An antibody at this site has to cover a nonpolar surface of strands and proline-containing loops while accommodating the backbone amides and charged side chains mixed into it. Burying hydrocarbon is generally favorable, but burying a polar group without a partner is costly. The target is an alpha-L-fucosidase C-terminal domain-containing protein from Streptomyces, and the binder is an antibody Fv. All structures and binding outcomes here are computed, and none is measured.

Target sequence: MAQLGDDVRFTVRPDKAFYIHSLTRPGAKLTVEAPVPVRAGDRVTMLGHDRPLTWTVSNGALVIDVPEAARRAGRHVWVFEVQWHG

Starting VH and VL: VH: EVQLVQSGAEVKKPGESLKISCKGSGYSFDNYAIGWVRQMPGKGLEWMGDIFPLVDYPTYSEKFKVQVTISADKSISTAYLQWSSLKASDTAMYYCARRKVSVYLYPRNPFDYWGQGTLVTVSS VL: DIVMTQTPLSLSVTPGQPASISCRSSQSLVNSNGYTNLHWYLQKPGQSPQLLIYKVSNRASGVPDRFSGSGSGTDFTLKISRVEAEDVGVYYCSQAYDYSFTFGQGTKVEIK

Predicted starting complex, target first:
């Protein structure tokens, strides 16, 4: 159980955003190991952090850079918003 | 309990189209990717591609990317594998399987539950 | 891209005796955080594949402790300490290091 990533949930708002809900404080990078429809110029943000986060697609996965300020901004949950072009 | 139930066996002719399904139940469908795996008669397992049904976004192995279409309808917890024009060489067993979508730099999760398989026979 | 090579391709074992299956990858399966994306599946006759071992050495739920996995880098081994009749089937290793999942050719285990 603990080794299969049970601490994350995903939701969507169609034609608005894809959300990642982490119940664990993230490291410097957050990787979504599934195909997601991001495009050049799409914004990634985190609740409680005022600057957009940088990101890349590497090896078919979305990789989000999570600066220390963003990692510290959460308490019980870290919520990432990824623009969705549906 | 976790289940992946696939559509029934198909007997088709070359050139016909086909769409087979994989319906998940007993778990949170939104947190899992669905993979499709081919097993030709008497042969091993070949990964064809994955889909993350939450966003209906597939990826494909290089071998299969122009041969099949993978899609999903998350409102009914179902993934699909589809051919526009079957060939006799498409005769095989087709499995769906789920894997938990992981974040952070952890190892990619295995396919922990598999469907019962759908036998597709393509012959003239 | 990553090729998984299993040896032997077929194995005939007397009940109660050990069995060992080798799996070699064409490149290292260790990711940047030190985890190894190598899994083992068993397909019993007439059945769907089932997860046996994940991340080199972790047994899936319900898998008896006579099954063990080991290895690192490019060389991995599945061992069955005492083969039982219910262990017959085809064993597959797989990699999940890059996004493309790859299976080995399979090793058929039979009872002598």
């Amino acid at each position: 159980m603990a080794q299969l990533g049970d601490d994350v949930r995903f939701t969507v708002r169609p034609d608005k955003a894809f959300y990642i809900h982490s119940l664990t404080r993230p490291g410097a990078k957050l990787t979504v190991e599934a195909p997601v429809p991001v495009r050049a110029g799409d914004r990634v943000t985190m609740l409680g952090h005022d600057r957009p986060l940088t990101w890349t697609v590497s090896n078919g996965a979305l990789v989000i850079d999570v600066p220390e300020a963003a990692r510290r901004a959460g308490r019980h949950v870290w919520v990432f918003e990824v623009q969705w072009h549906g | 309990e976790v289940q992946l139930v696939q559509s029934g066996a198909e007997v088709k002719k070359p050139g016909e189209s086909l769409k087979i399904s994989c319906k998940g139940s007993g778990y949170s469908f939104d947190n899992y990717a669905i993979g499709w795996v081919r097993q030709m008669p008497g042969k091993g397992l070949e990964w064809m591609g994955d889909i993350f049904p939450l966003v209906d976004y597939p990826t494909y192995s290089e071998k299969f990317k122009v041969q099949v279409t993978i899609s999903a309808d998350k409102s009914i917890s179902t993934a699909y594998l589809q051919w526009s024009s079957l060939k006799a060489s498409d005769t095989a067993m087709y499995y769906c399987a789920r894997r938990k979508v992981s974040v952070y730099l952890y190892p990619r999760n295995p396919f922990d539950y598999w469907g019962q398989g759908t036998l597709v026979t393509v012959s003239s | 891209d990553i090729v998984m090579t299993q040896t032997p391709l077929s194995l005939s074992v007397t009940p109660g005796q050990p069995a060992s299956i080798s799996c070699r990858s064409s490149q290292s399966l260790v990711n940047s955080n030190g985890y190894t994306n190598l899994h083992w599946y068993l397909q019993k006759p007439g059945q769907s594949p089932q997860l046996l071992i994940y991340k080199v050495s972790n047994r899936a739920s319900g898998v008896p402790d006579r099954f063990s996995g080991s290895g690192s880098g490019t060389d991995f081994t599945l061992k069955i300490s005492r083969v039982e009749a219910e262990d017959v089937g085809v064993y597959y290793c797989s990699q999940a290091y890059d996004y493309s999942f790859t299976f080995g050719q399979g090793t058929k285990v039979e009872i002598k």

Numbering runs sequentially along each chain, without an antibody numbering scheme. In the starting model, VH CDR-H2 covers target F10, F18 and the A34 to P37 loop, while CDR-H3 pairs with the backbone of target T31 and E33. Each mutant is made from the baseline, the best design so far.

## Mutant 1: VH 55

The binder with VH V55->I is predicted to underperform the baseline. In CDR-H2, V55 rests against target F18, V36 and P37. Isoleucine adds a methylene that may not fit there, but the mutant cannot be placed reliably, so crowding is only a guess. V55 stays.

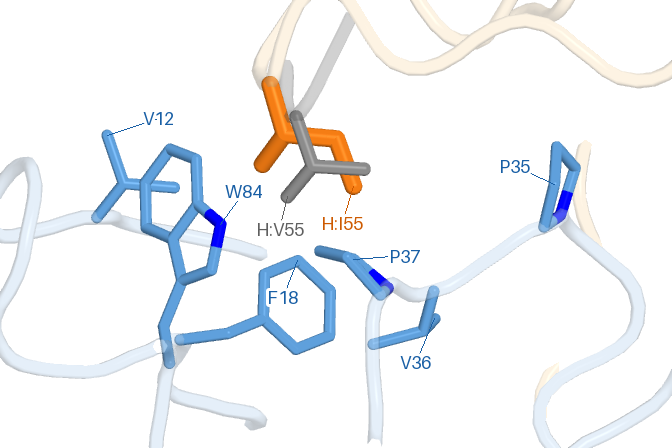
VH V55->I near target F18, V36, P37 and W84, with the old side chain gray, the new one orange and target residues blue. Each close-up shows one of several predicted models, with close polar atoms joined by dashes; only those that persist from model to model count as bonds in the text.

## Mutant 2: VL 58

Evaluating VL N58->H gives a binder expected to bind about as strongly as the baseline. This CDR-L2 asparagine only grazes target Q3, and histidine finds no lasting contact. The position seems too peripheral for the swap to matter, and it is not kept.

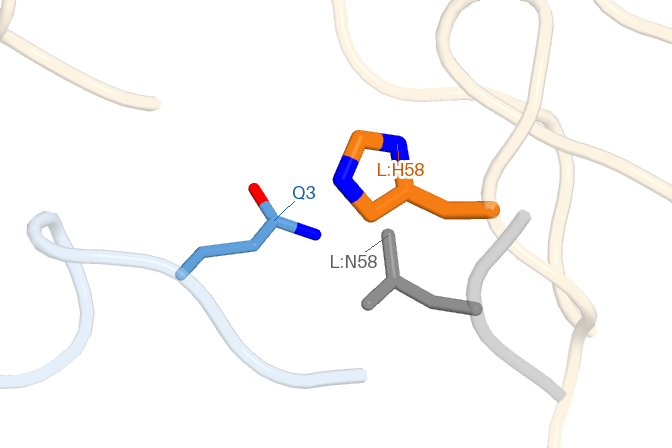
VL N58->H with target Q3.

## Mutant 3: VH 59

Here it is VH T59->V under evaluation, and the result is modelled as about as tight a binder as the baseline. Both side chains, similar in shape, lean from CDR-H2 onto target P35. The threonine hydroxyl apparently adds little. The baseline is unchanged.

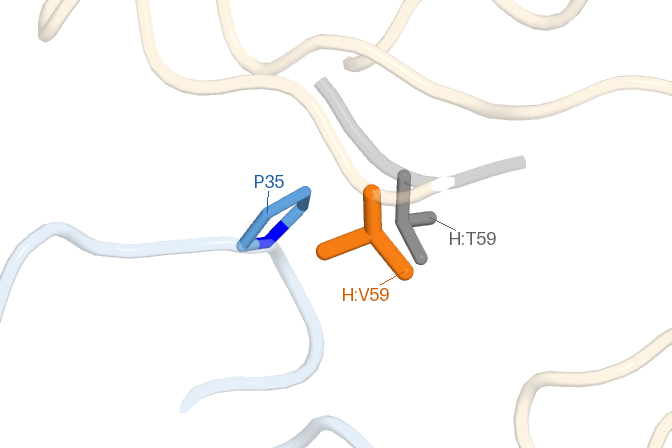
VH T59->V with target P35.

## Mutant 4: VH 109

The modelled interface after VH N109->G is plausibly less stable. In CDR-H3, N109 touches target L4 and hydrogen bonds to its backbone. The glycine mutant has no trustworthy placement, so contacts cannot settle the cause. Glycine may make the loop too flexible to hold its shape, and the mutation is dropped.

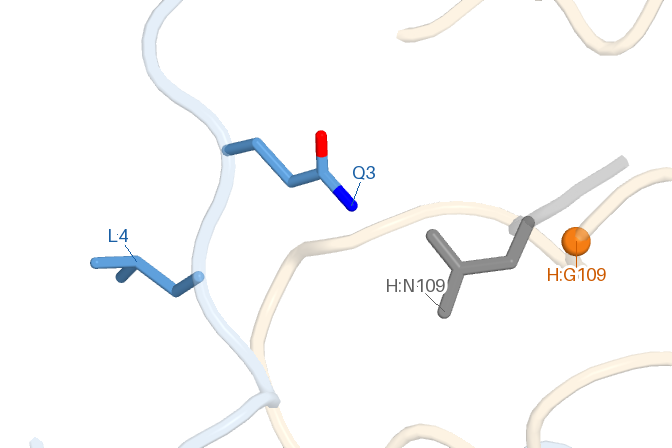
VH N109->G with target Q3 and L4.

## Mutant 5: VH 57 and VL 98

Should VH Y57->F and VL D98->N be made, recognition of the target is predicted to continue essentially unaltered. Either ring in CDR-H2 lies along target P35, V36 and P37, suggesting that the hydroxyl is dispensable. In CDR-L3, residue 98 just brushes target N59, charged or neutral. Neither mutation is carried forward.

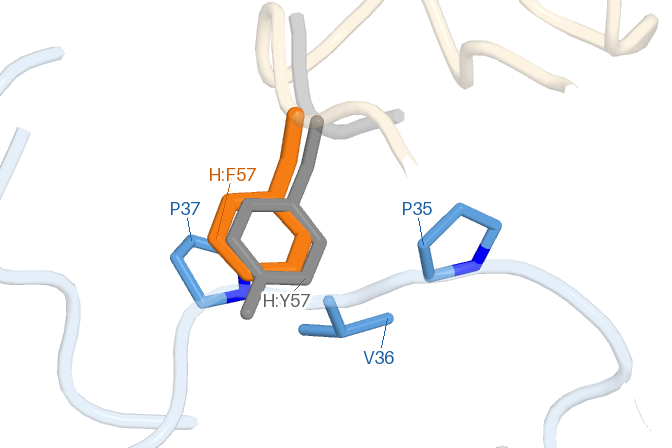
VH Y57->F with target P35, V36 and P37.

## Mutant 6: VH 31

VH N31->Q on the binder: predicted binding is up against the baseline. In CDR-H1, asparagine only skims target V8, R9 and F10. Glutamine, a methylene longer, hydrogen bonds to the F10 backbone and lies against that residue. The extra reach plausibly lets the amide satisfy an exposed backbone group on this strand.

Elsewhere, VH K100 gives up its salt bridge with target D6 and gains contact with target G5, so that ion pair appears expendable. This mutant becomes the baseline.

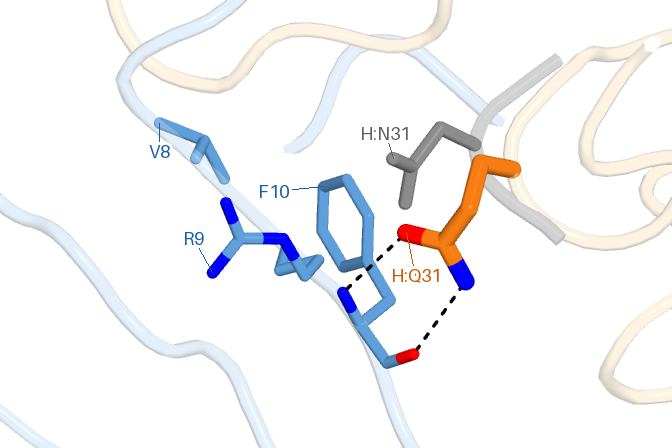
VH N31->Q with target V8, R9 and F10.

## Mutant 7: VH 31

The binder with VH Q31->S underperforms the baseline in the prediction. Serine loses the hydrogen bond to the target F10 backbone and keeps only a glancing contact, while VH Y104 loses its close fit against target S22. Serine can form hydrogen bonds but is probably too short to make this one. Q31 stays.

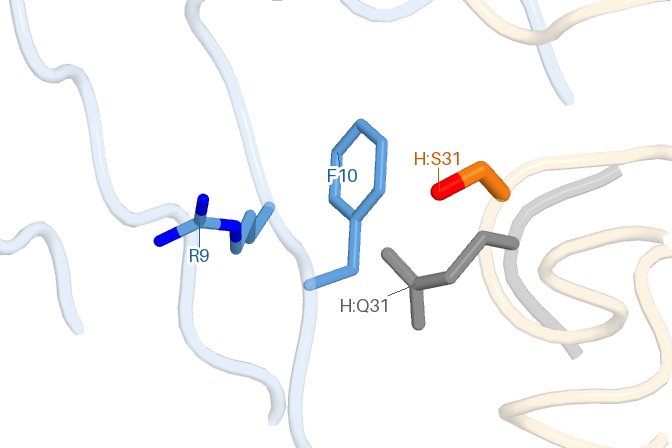
VH Q31->S with target R9 and F10.

## Mutant 8: VH 109

Evaluating VH N109->I gives a binder computed to bind more strongly than the baseline. Asparagine's hydrogen bond to the target L4 backbone disappears, and isoleucine makes no persistent contact with the target, so the contacts do not explain the gain. A branched side chain may steady CDR-H3, which would also fit the poorer result with glycine. I109 joins Q31 in the baseline.

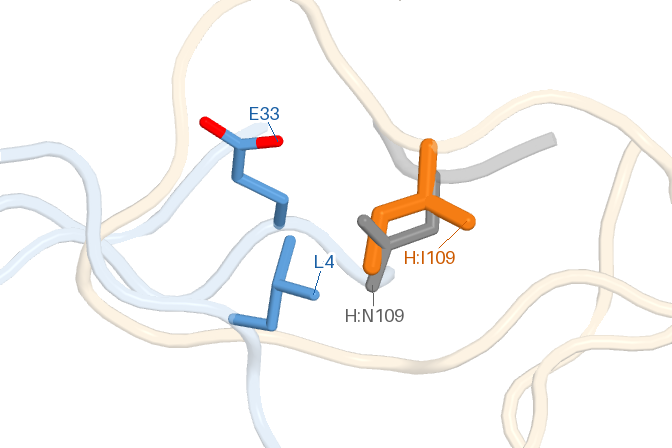
VH N109->I with target L4 and E33.

## Mutant 9: VH 33 and 50

Under evaluation are VH A33->L and VH D50->I, and the result is a tighter predicted binder than the baseline. Alanine in CDR-H1 makes no consistent contact, whereas leucine reaches target A34 and P35. In CDR-H2, residue 50 is only lightly in touch with target P35 before and after. VH S102 gains contact with target E33, while VH K100 loses a hydrogen bond to the target G5 backbone, and VH V103 and L105 lose target V32 and L4, respectively.

Leucine may fill a gap, and isoleucine may help by removing a charge beside a nonpolar loop. Their contributions cannot be separated, and both enter the baseline.

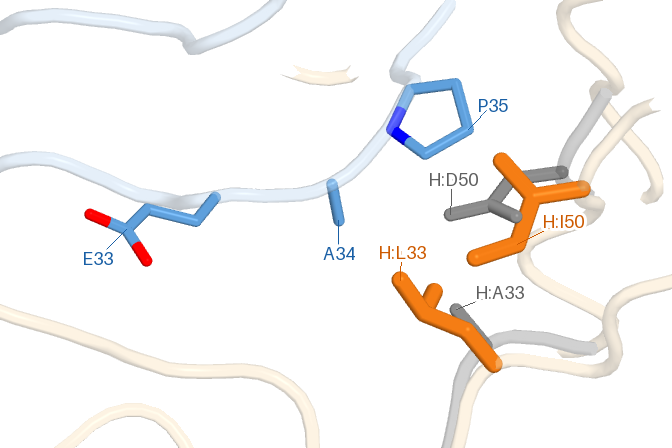
VH A33->L and VH D50->I with target E33, A34 and P35.

## Mutant 10: VH 102

The computed interface after VH S102->A is plausibly as stable as before. Either residue in CDR-H3 sits against target E33 and shares a main-chain hydrogen bond with it. That bond needs no side-chain hydroxyl, which probably explains the tolerance. The baseline keeps S102.

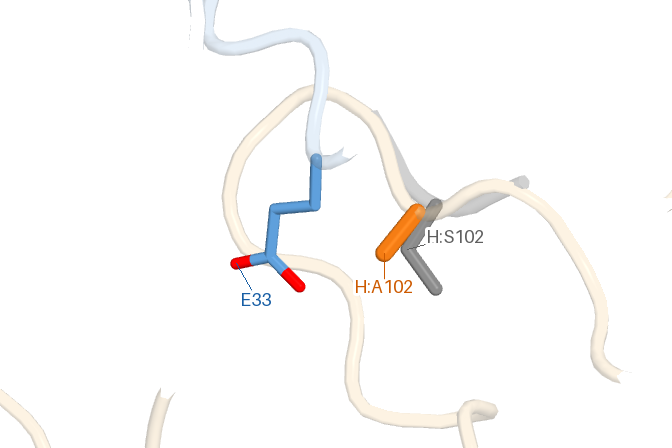
VH S102->A with target E33.

## Mutant 11: VH 103 and VL 99

Should VH V103->W and VL Y99->R be made, recognition is expected to deteriorate. In CDR-H3, V103 nestles among target V8, F10 and L30, whereas tryptophan meets target D7 and V8. In CDR-L3, Y99 contacts target E33, G60 and A61 and hydrogen bonds to the A34 backbone; arginine lies against target N59 and G60 without that bond. VH Y104 also loses its contact with target V8 and its hydrogen bond to S22.

Tryptophan may be too large for the recess, and arginine a poor substitute for the ring. Either could cause the decline, and both are dropped.

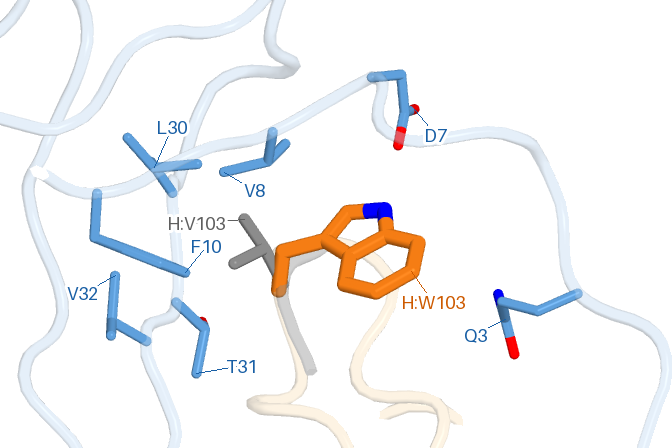
VH V103->W with target D7, V8, F10 and L30.

## Mutant 12: VH 31

VH Q31->R on the binder: predicted binding is down against the baseline. Arginine still touches target F10, but its hydrogen bonding shifts from the F10 backbone to that of target G5 and V8. These new bonds seem not to compensate, perhaps because a long, charged side chain is costly to immobilize and strip of water. Q31 stays.

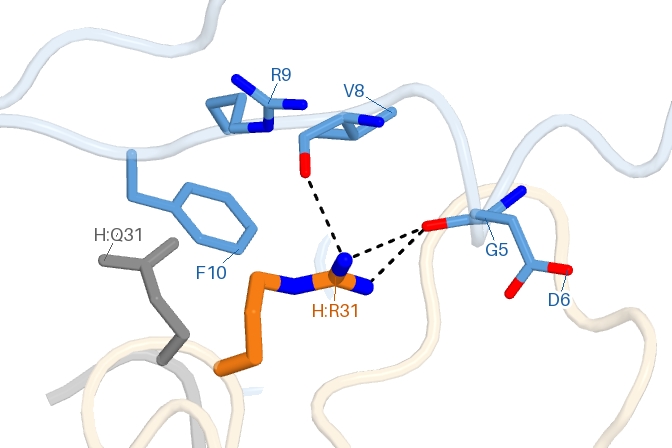
VH Q31->R with target G5, V8 and F10.

## Mutant 13: VH 33 and 104

The binder with VH L33->K and VH Y104->G is predicted to fall short of the baseline. Lysine keeps target A34 and hydrogen bonds to the E33 backbone, but leaves P35. Glycine in CDR-H3 retains the main-chain bond with target T31, yet loses tyrosine's contacts with target V8, P26 and L30 and its hydrogen bond to S22.

Nearby, VH S102 trades packing for a hydrogen bond at target E33, and VH V103 gains target T31 and V32. VH F52 loses target V36, and VL Y99 loses target G60. Reduced nonpolar coverage is a likely cause, though neither mutation is isolated. Neither is kept.

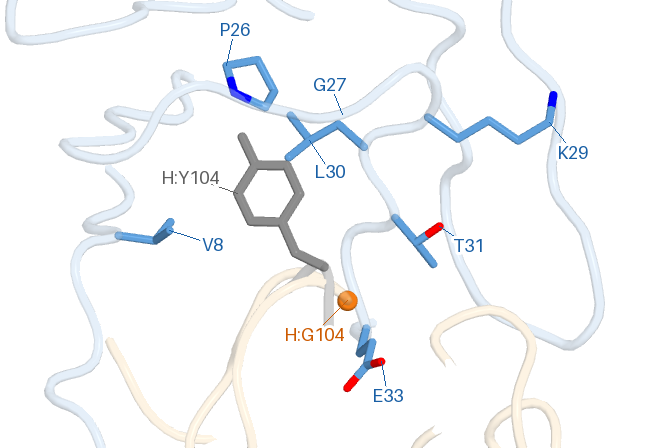
VH Y104->G with target V8, P26, L30 and T31.

## Mutant 14: VH 33 and 52

Evaluating VH L33->F with VH F52->Y gives a binder expected to bind far more weakly than the baseline. Residue 33 moves from target A34 and P35 to E33. In CDR-H2, F52 spans target F10, F18, A34, P35 and V36, and tyrosine lets go of A34 and V36. VH V55 also loses target F18 and P37, and VH V101 loses target A34.

Added bulk, or a hydroxyl in nonpolar surroundings, may pry apart the center of the interface. The large loss cannot be assigned to either mutation alone, and both are discarded.

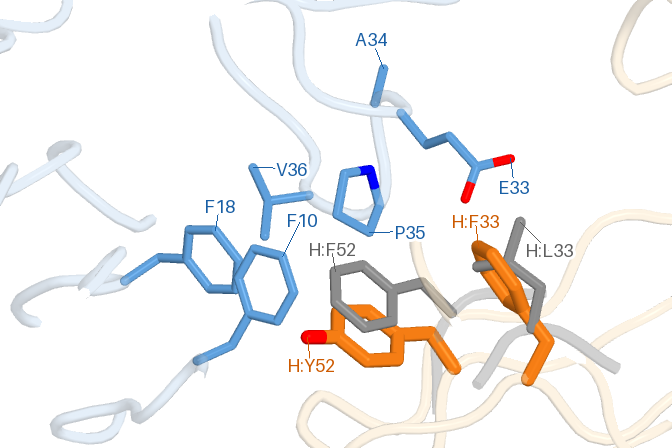
VH F52->Y and VH L33->F with target F10, F18 and E33 through V36.

## Mutant 15: VH 31 and 104

Here it is VH Q31->N with VH Y104->F under evaluation, and the result is modelled as a looser binder than the baseline. Asparagine forfeits the bond to the target F10 backbone and merely skims V8 through F10. Phenylalanine settles against target T24, losing tyrosine's contacts with V8, P26 and L30 and its bonds to S22 and T31. VH K74 and K100 gain contact with target V12 and G5, respectively.

The tyrosine hydroxyl may orient its ring, but this pair does not isolate that effect. The baseline stands.

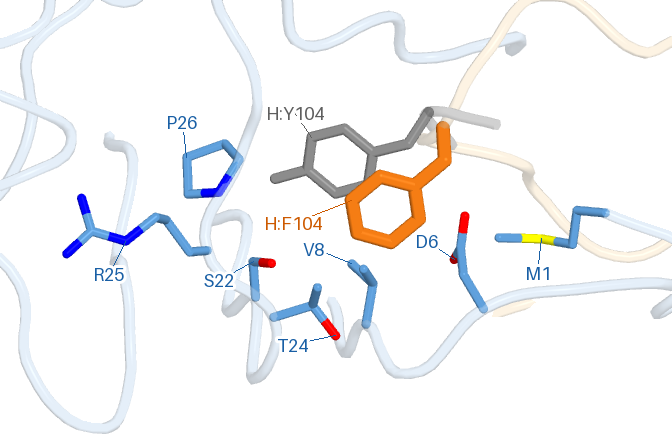
VH Y104->F with target V8, S22, T24 and P26.

## Mutant 16: VH 31

The modelled interface after VH Q31->N alone is plausibly less stable. The bond to the target F10 backbone gives way to faint contact with V8 and F10, and VH F52 and L54 both lose target F18. This supports the inference that glutamine's length matters. It also means mutant 15 could have declined without any penalty from VH Y104->F. Q31 stays.

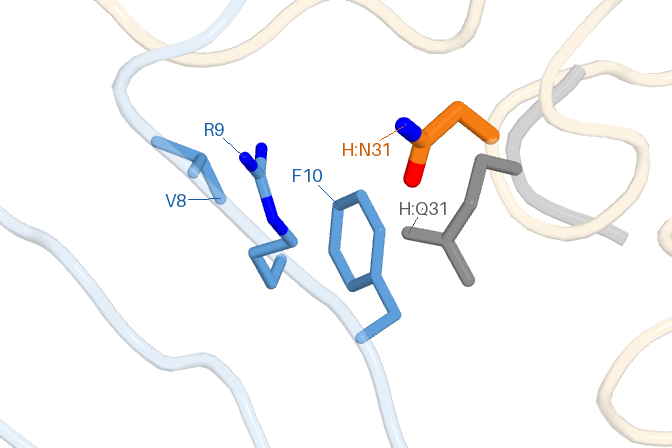
VH Q31->N with target V8, R9 and F10.

## Mutant 17: VH 57

Should VH Y57->F be made alone, recognition is predicted to remain about the same. The ring still covers target P35, V36 and P37, and the VH V103 backbone gains a hydrogen bond to target D6 without evident benefit. As in mutant 5, the ring seems to do the work. The baseline keeps Y57.

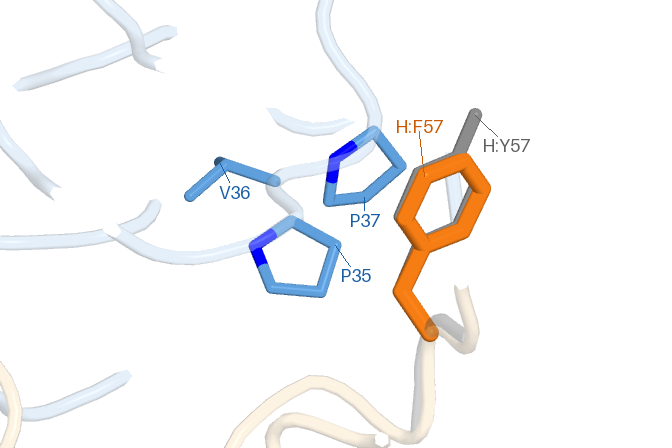
VH Y57->F with target P35, V36 and P37.

## The resulting design

The best design overall is mutant 9, carrying VH N31->Q, A33->L, D50->I and N109->I with VL unchanged. Its predicted binding is far better than that of the starting design, though confidence in the modelled interface is moderate.

Final VH and VL: VH: EVQLVQSGAEVKKPGESLKISCKGSGYSFDQYLIGWVRQMPGKGLEWMGIIFPLVDYPTYSEKFKVQVTISADKSISTAYLQWSSLKASDTAMYYCARRKVSVYLYPRIPFDYWGQGTLVTVSS VL: DIVMTQTPLSLSVTPGQPASISCRSSQSLVNSNGYTNLHWYLQKPGQSPQLLIYKVSNRASGVPDRFSGSGSGTDFTLKISRVEAEDVGVYYCSQAYDYSFTFGQGTKVEIK

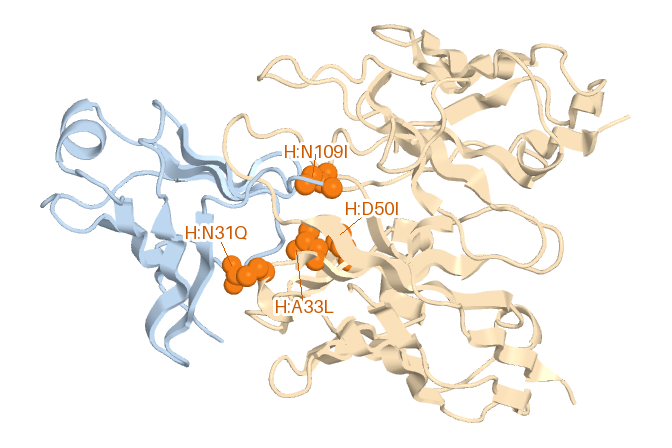
The whole final complex, with the target pale blue, the binder pale orange and side chains that differ from the start as orange spheres.

The predictions favor a closely fitted nonpolar surface over target F10, F18 and the A34 to P37 loop. VH L33, F52, L54 and V55 supply it, along with either tyrosine or phenylalanine at VH 57. Leucine at VH 33 and isoleucine at VH 50 are favored as a pair. In CDR-H3, the compact VH V103 and aromatic Y104 extend the coverage to target V8 and L30, while isoleucine is preferred at VH 109, perhaps for loop shape.

The favored polar contacts mostly address the target's backbone. Glutamine at VH 31 reaches the main chain of target F10 and does better than asparagine, serine or arginine. VH R99, S102 and Y104 and VL Y99 bond to the backbone between target T31 and A34. VH Y104 also bonds to target S22, and VH R108 forms a salt bridge with target E33.

The predictions argue against isoleucine at VH 55, glycine at VH 109 and, most strongly, enlarging VH 33 and 52 together. They also disfavor VH V103->W with VL Y99->R, and VH L33->K with VH Y104->G, although only as pairs. Removing a hydroxyl at VH 57, 59 or 102 is tolerated but brings no predicted gain.